Scientist: The target is a GNAT family acetyltransferase from Acholeplasmataceae.

Target sequence: MIKKSFKELTINELYDILKLRSEIFILEQNCAYQDLDDVDKRAEHYFILNDKSEVISYARFIPENIKYETASIGRVVTKKEARKNGYSKRIIEEMIRDHKQQITISAQVQAQPFYEKIGFKTVGNIYLEDDIPHIKMTIN

Starting binder: GSSLFDQAPGQFTIEEDMTIREIMKVIYRIRKKLGIDVNELSKYARIVNKMNLEELIEAEKILKAFLKYLESQ

Predicted complex (target, then binder):
């Protein structure tokens, strides 16, 4: 597992991360969004490579006082062919080992069991975001 | 921001994930239409996480038919 700040990323690593995010979030999830939000410049990037040095799973850790008052995790994604292998769980668990401050996420409700098994707990009520039910969850 | 960008853990195939997402949207609308507490959607999240794709497709069809019935009342 690789862990790098934005400035430590190679040009090829950054390109491969953004390629994976675009493939999953825009093309496969049919969502036309501006994925590049400048938060990447202040995030810690966690990713797993395959044998061909391609990025197959990724997430970013966002420090306190950027997205929320607490830290957060975002852009959780796994390559289509690498899904169901527990890569996202491995990345998020490593982030939690590395970071002991409170971490907040906004999870789609169907992902709640996944985050509960990691140790996140629900906070507040279910709300809609883009017509999809969500729940805030925290750990630490 | 869209939580689709923030949380796409890879425990499902793409087809499973899209079908589950649609099921959760439909269950939310059904419960809202019936005036039932939406915060209990968490129990349905646990159920759909155990289903295979064939079961998910059939559940989506049944739930959409029920929602259509409720909207016609």
């Amino acid at each position: 597992m690789i862990k790098k700040s934005f400035k430590e990323l190679t040009i090829n690593e950054l390109y491969d991360i953004l390629k994976l995010r675009s493939e999953i979030f825009i093309l496969e999830q049919n969502c036309a969004y501006q994925d590049l939000d400048d938060v990447d410049k202040r995030a810690e990037h966690y990713f797993i490579l395959n044998d061909k040095s391609e990025v197959i799973s990724y997430a970013r850790f966002i420090p306190e006082n950027i997205k929320y008052e607490t830290a957060s995790i975002g852009r959780v994604v796994t390559k289509k062919e690498a899904r169901k292998n527990g890569y996202s769980k491995r990345i998020i668990e490593e982030m939690i080992r590395d970071h002991k401050q409170q971490i907040t996420i906004s999870a789609q409700v169907q992902a709640q069991p996944f985050y509960e098994k990691i140790g996140f707990k629900t906070v507040g009520n279910i709300y809609l975001e883009d017509d999809i039910p969500h729940i805030k969850m925290t750990i630490n | 921001g869209s939580s689709l960008f923030d949380q796409a853990p890879g425990q499902f195939t793409i087809e499973e994930d899209m079908t589950i997402r649609e099921i959760m949207k439909v269950i939310y609308r059904i419960r809202k239409k019936l005036g039932i507490d939406v915060n209990e959607l968490s129990k349905y999240a646990r159920i759909v996480n155990k289903m295979n794709l064939e079961e998910l497709i059939e559940a989506e069809k049944i739930l959409k038919a029920f929602l259509k019935y409720l909207e016609s009342q």

Colleague: All structures and effects on binding here are computed predictions, not measurements.

Scientist: The first step makes A8M, Q11L and I14F in the binder. What do those residues touch, and how does it go?

Colleague: In the N-terminal loop, A8 makes a backbone hydrogen bond with the target's V76, and Q11 rests on its F114. I14, in helix 1, meets the target's E28, K80 and R83. The mutant scores far above the start and becomes the parent sequence. M8 keeps the backbone bond and adds the target's F25, L11 adds its A111, and F14 retains only E28. Better coverage of nonpolar surface probably helps, though the credit is shared.

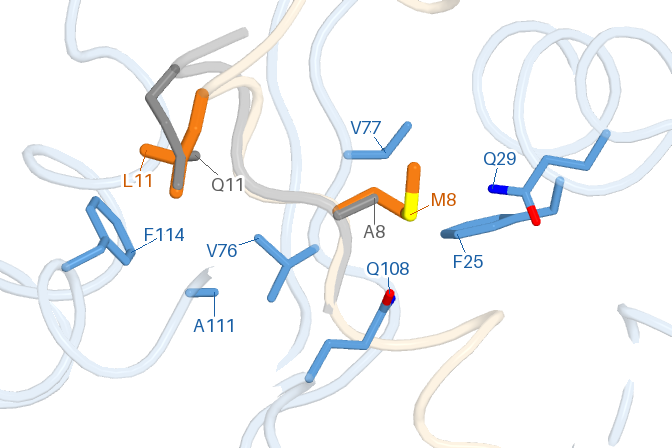
A8M and Q11L near the target's F25, V76, A111 and F114, with old side chains gray, new ones orange and target residues blue. Throughout, dashed lines are the polar contacts of just the one model drawn; the description keeps to bonds found in a majority of the models.

Scientist: What about L4R, S42I and K68E?

Colleague: Loop residue L4 lies against the target's D130, S42 in helix 2 grazes its V109 and Q112, and K68 in helix 3 has no lasting contact. The prediction is essentially unchanged, so the parent stays. R4 forms a salt bridge with D130 and I42 reaches the target's Q112 and I126, but the binder's Y28 and L41 lose I126, perhaps cancelling the benefit.

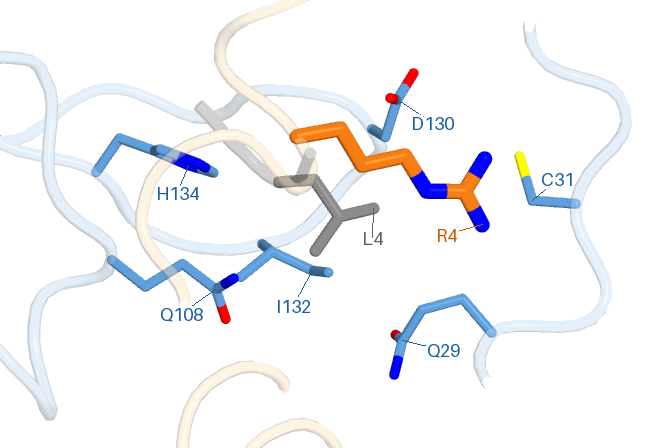
L4R beside the target's Q108, D130 and I132.

Scientist: And L4D, F5Y and M8R, all in the loop?

Colleague: L4 touches the target's D130, F5 nestles among its F25, C31 and Y33, and M8 covers F25. This is a predicted loss. Y5 makes only glancing contact, and R8 leaves F25. D4 and R8 form salt bridges with the target's K67 and E28, but also approach like charges, its E129 and R83. The new ion pairs apparently cannot replace the nonpolar packing.

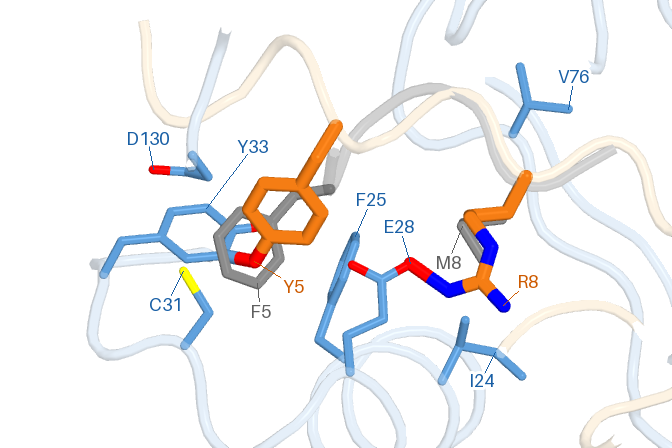
M8R and F5Y near the target's F25, E28, C31 and Y33.

Scientist: How do T13E and F14M fare?

Colleague: T13, just before helix 1, brushes the target's R83 and K84, while F14 leans on its E28. The pair scores below the parent sequence. E13 forms no salt bridge despite the nearby positive charges, and M14 still meets E28. These local contacts explain little, though the binder's R21 and M24 lose their hold on the target's Q108 and Q110.

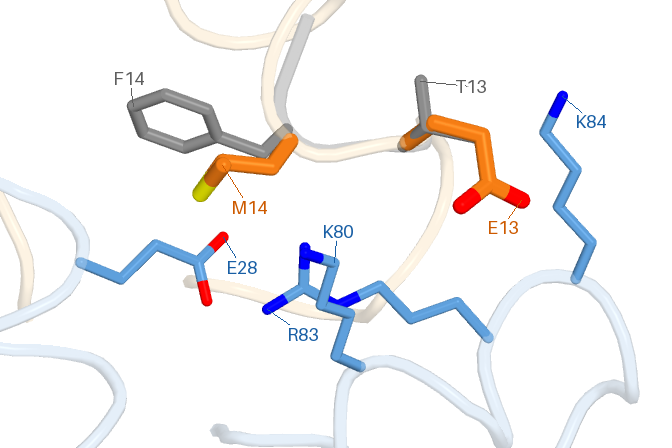
F14M and T13E with the target's E28, K80, R83 and K84.

Scientist: Suppose we take L11Q, K25H and S42Y.

Colleague: L11 sits on the target's A111 and F114, K25 in helix 1 lies against its D131, and S42 is only loosely engaged. The result is about level, and the parent is kept. Q11 loosens, H25 hydrogen-bonds to the backbone of D131, and Y42 spreads over the target's V109, Q112, T122, I126 and I135. That broad contact may offset the missing leucine.

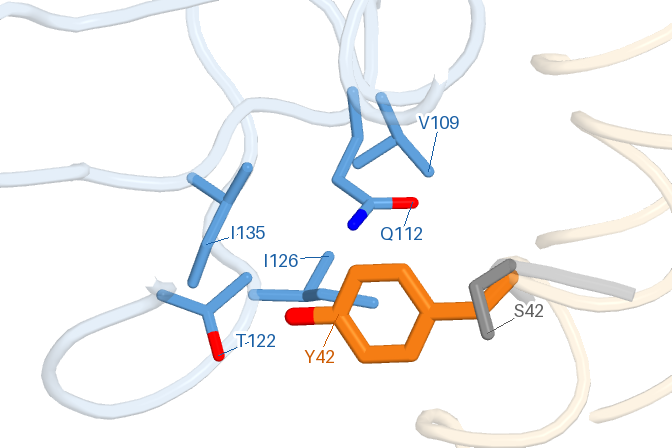
S42Y among the target's V109, Q112, T122, I126 and I135.

Scientist: What happens with I20V, L41I and A45N?

Colleague: I20 in helix 1 touches the target's Q110. In helix 2, L41 contacts its I126 and P133, and A45 fits against V109, Q110 and P113. The predicted loss is large. V20 keeps its contact, but I41 hardly reaches I126, and N45 trades Q110 and P113 for hydrogen bonds to V109 and Q112. This face probably depends on a close nonpolar fit.

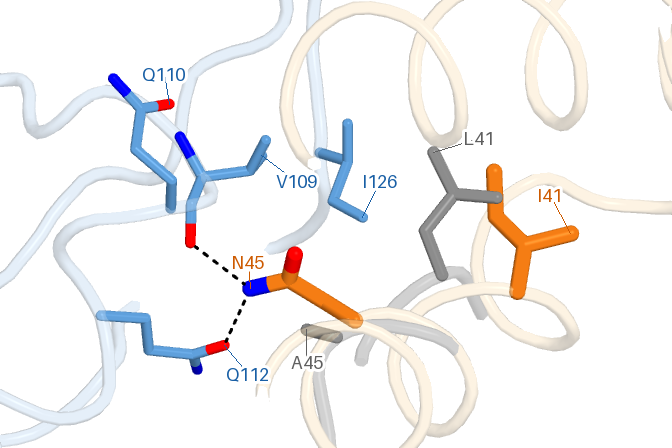
A45N and L41I near the target's V109, Q110, Q112 and I126, with the old binder laid onto the new pose.

Scientist: Then L11E with S42N?

Colleague: L11 covers the target's A111 and F114, and S42 skims its V109 and Q112. This scores far below the parent, and the binder shifts position. E11 holds only F114, while N42 finds no firm partner. A carboxylate may be costly on that nonpolar patch, but either mutation could contribute.

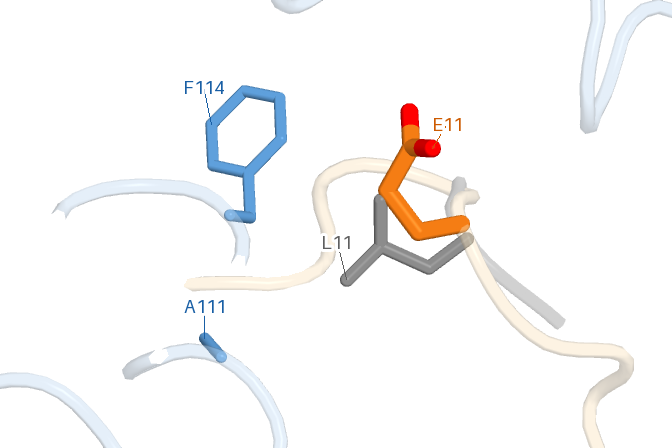
L11E beside the target's A111 and F114.

Scientist: What do D6K, M8Y and R46K do?

Colleague: Loop residue D6 forms salt bridges with the target's K67 and R75, plus backbone bonds with R75 and V76. M8 lies on the target's F25, and R46 in helix 2 pairs with its E116. A large loss is predicted. K6 keeps the backbone bonds but puts a positive charge beside R75, Y8 moves to the target's I24, and K46 loses E116. The broken charge pairs are a plausible cause.

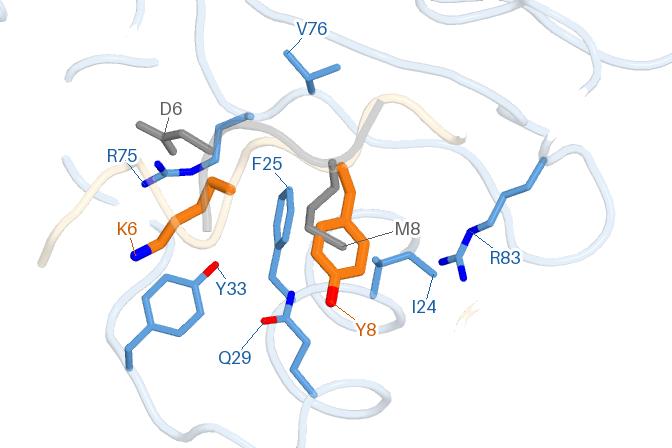
D6K and M8Y near the target's I24, F25, R75 and V76.

Scientist: And D6Q, R21I and L41G?

Colleague: D6 pairs with the target's K67 and R75, R21 in helix 1 hydrogen-bonds to its Q108, and L41 rests on I126 and P133. Together they score far below the parent sequence. Q6 hydrogen-bonds to R75 but cannot form salt bridges, and I21 contacts the target's I132 instead. Glycine at 41 removes the packing side chain and may also weaken the helix.

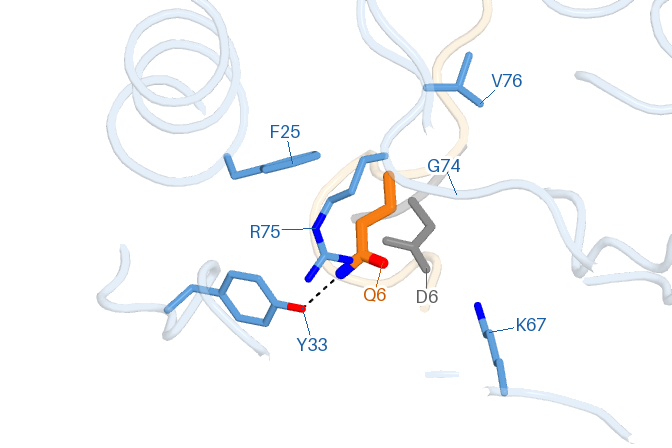
D6Q with the target's K67, G74, R75 and V76.

Scientist: Where do G10D, L11R and E16M lead?

Colleague: The target's K84 makes a backbone bond with loop residue G10 and a salt bridge with E16 in helix 1. L11 occupies the target's A111 and F114 patch. The outcome is a large predicted loss. D10 only grazes K84, R11 and M16 make no lasting contact, and the binder's M8 and P9 lose backbone bonds too. Glycine may permit a turn that keeps this stretch seated.

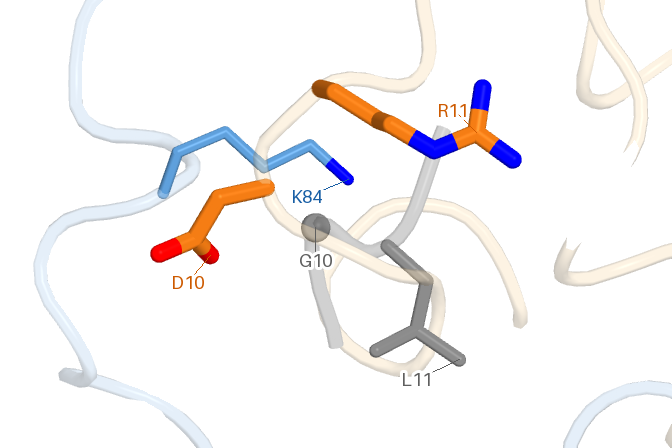
G10D and L11R near the target's K84, with the old binder laid onto the new pose.

Scientist: How about L11E with S42E?

Colleague: L11 again starts on the target's A111 and F114, with S42 loosely near its Q112. The mutant scores far below the parent. E11 gives up A111, and E42 hydrogen-bonds to Q112 but sits near the target's E116, where repulsion may add to the cost.

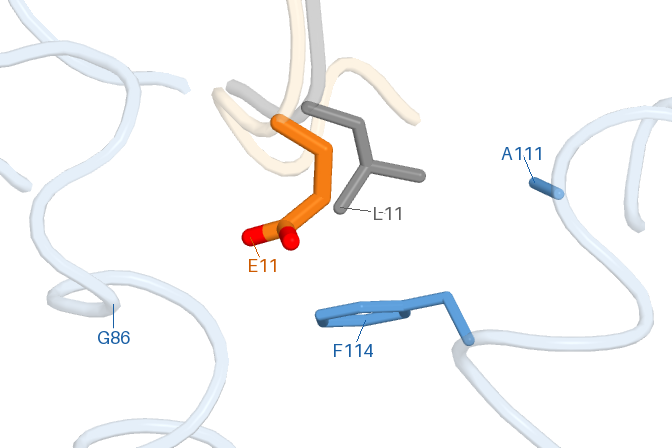
L11E near the target's G86, A111 and F114.

Scientist: And L11E with K43E and E58K?

Colleague: L11 has those same contacts, while K43 in helix 2 and E58 in helix 3 have no steady ones. Once more, the predicted loss is large. E11 retains only the target's F114, and the other two remain off the interface. That points most directly to glutamate at 11, although effects on the binder's own fold are possible.

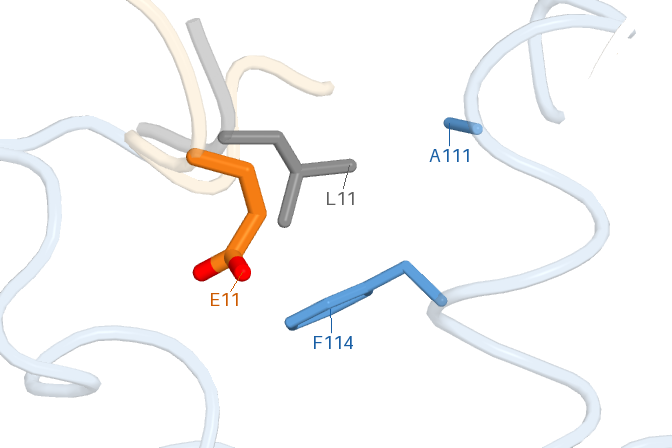
L11E against the target's A111 and F114.

Scientist: What comes of S2D, L11A and F12Y in the loop?

Colleague: S2 brushes the target's Y33 and D130, L11 covers its A111 and F114, and F12 touches Q110. This scores far below the parent sequence. D2 gains salt bridges with the target's K67 and R75 but nears its D37. A11 and Y12 both leave their former partners, which likely outweighs the new pairing.

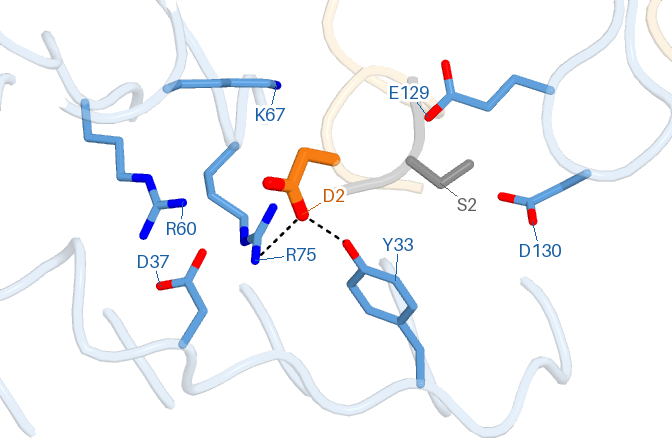
S2D near the target's D37, K67 and R75.

Scientist: What about L4R, T19V and S42I?

Colleague: L4 lies on the target's D130, T19 in helix 1 has no steady contact, and S42 skims the target's V109 and Q112. It is a predicted gain, and this becomes the parent sequence. R4 lies against the target's Y33 and makes a backbone hydrogen bond to D130, while I42 meets its Q112 and P113. V19 stays off the interface. L4R and S42I give no gain alongside K68E, so the third mutation seems to matter, for reasons the contacts don't show.

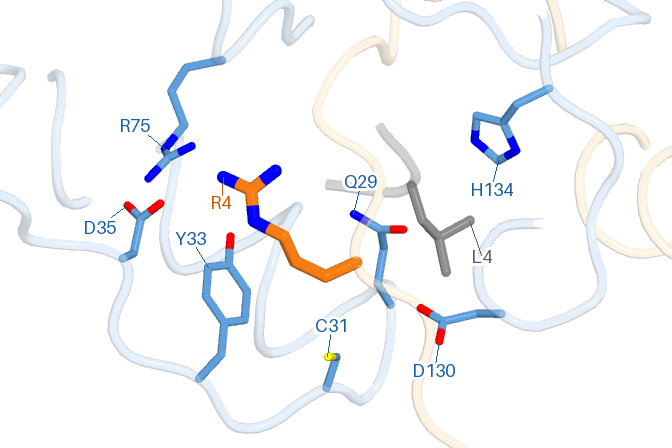
L4R beside the target's C31, Y33 and D130.

Scientist: From there, R4K, D17N and Y28F?

Colleague: R4 engages the target's Y33 and D130. In helix 1, D17 grazes its Q110, and Y28 covers I126, L128 and P133. These conservative mutations score below the new parent. N17 and F28 keep similar contacts, but K4 touches its neighbors only lightly. Arginine's broad, flat end may fit better, though this step doesn't isolate it.

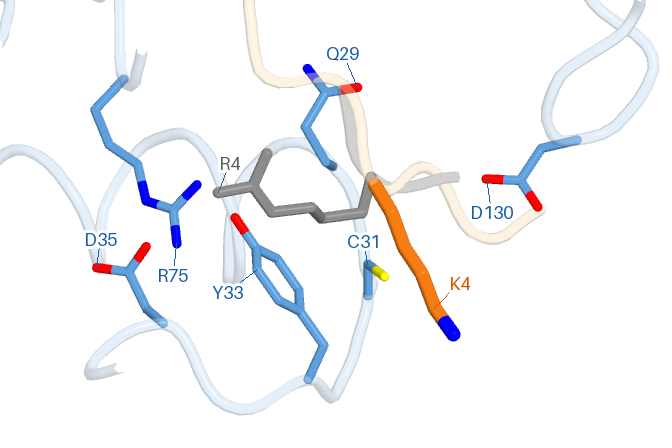
R4K near the target's C31, Y33 and D130.

Scientist: How does the binder take D6N, P9Y and N49S?

Colleague: D6 pairs with the target's K67 and R75, and loop residue P9 rests on its F114 with a backbone bond to S88. N49 in helix 2 hydrogen-bonds to the backbone of the target's Q110. The prediction is a large loss. N6 and S49 lose those bonds, and Y9 swings toward the target's I24, Q29 and V76. The binder's Q7 also loses its hydrogen bonds, suggesting the loop is dislodged.

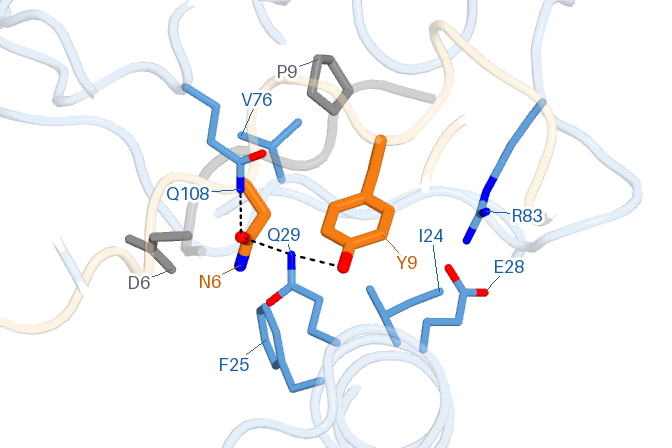
P9Y and D6N near the target's I24, Q29, V76 and Q108.

Scientist: And S2H, Y28S and I42L?

Colleague: S2 brushes the target's C31 and D130, Y28 spans its I126, L128 and P133, and I42 meets Q112 and P113. The set scores far below the parent. H2 settles on C31 and L42 keeps Q112, but S28 hardly reaches its patch. Removing the ring from that hydrophobic surface is the likeliest cause.

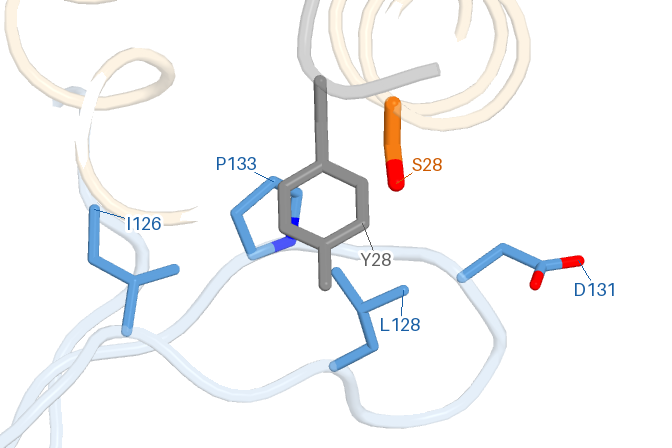
Y28S beside the target's I126, L128, D131 and P133.

Scientist: What do R31L and K50E bring?

Colleague: Neither R31 in helix 1 nor K50 in helix 2 has a lasting target contact. The pair scores above the parent sequence and replaces it. Both new residues stay off the interface, while the binder's L41 adds the target's V109. The helices may sit better, or the lower positive charge may help, but the contacts don't settle it.

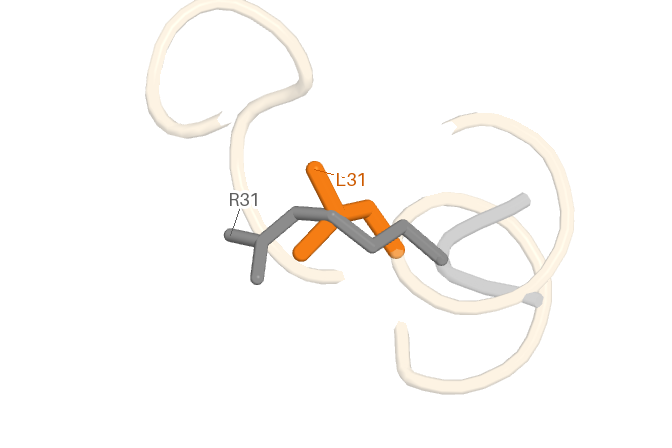
R31L, with no target residue close enough to be drawn.

Scientist: And F5M, L41A and A45K?

Colleague: F5 sits among the target's F25, Q29 and C31. L41 contacts its V109, I126 and P133, and A45 fits against V109, Q110 and P113. The predicted loss is large, and the binder cannot be placed reliably, so no new contacts can be described. Losing the ring, shrinking 41 and crowding 45 with a charge could each contribute.

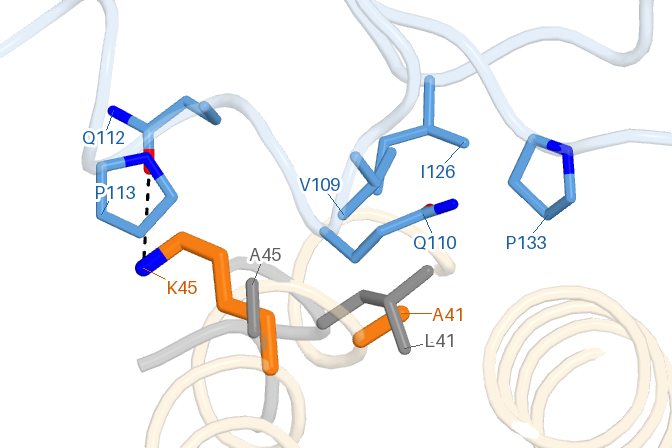
A45K and L41A near the target's V109, Q110, P113, I126 and P133.

Scientist: Which design is best overall?

Colleague: The one carrying L4R, A8M, Q11L, I14F, T19V, R31L, S42I and K50E. It scores far above the start, with a confidently predicted interface.

Final binder: GSSRFDQMPGLFTFEEDMVIREIMKVIYRILKKLGIDVNELIKYARIVNEMNLEELIEAEKILKAFLKYLESQ

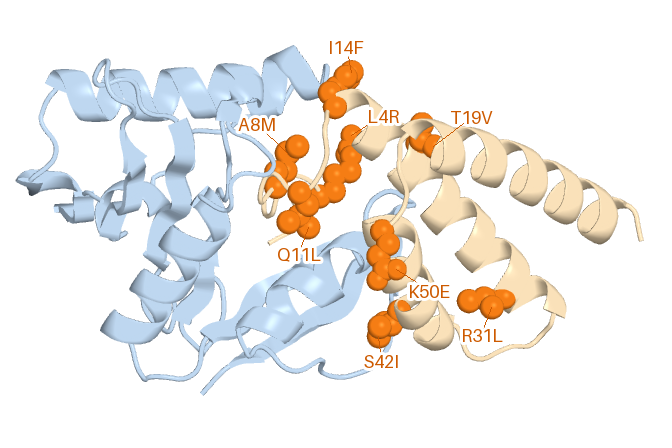
The final complex, with the target pale blue, the binder pale orange and side chains that differ from the start as orange spheres.

Scientist: So what does this target want from a binder?

Colleague: The predictions favor a loop held by backbone bonds to the target's R75, V76 and K84, with the binder's Q7, P9 and G10 in place. They favor aspartate at 6 for the target's K67 and R75, phenylalanine at 5 and methionine at 8 by its F25, leucine at 11 on its A111 and F114, and perhaps arginine at 4 near its D130.

On the helices, they favor an aromatic ring at 28 and leucine at 41 over the target's I126 and P133, and a small alanine at 45 against its V109 and P113. The binder's E16 and R46 supply charges for the target's K84 and E116, and N49 bonds to its Q110. Position 42 appears to accept large hydrophobic residues.

Since mutations come in groups, these preferences are inferences. They argue against a charge or alanine at 11, removing the negative charge at 6, shrinking 28 or 41, enlarging 45, and giving up nonpolar packing for salt bridges beside like charges.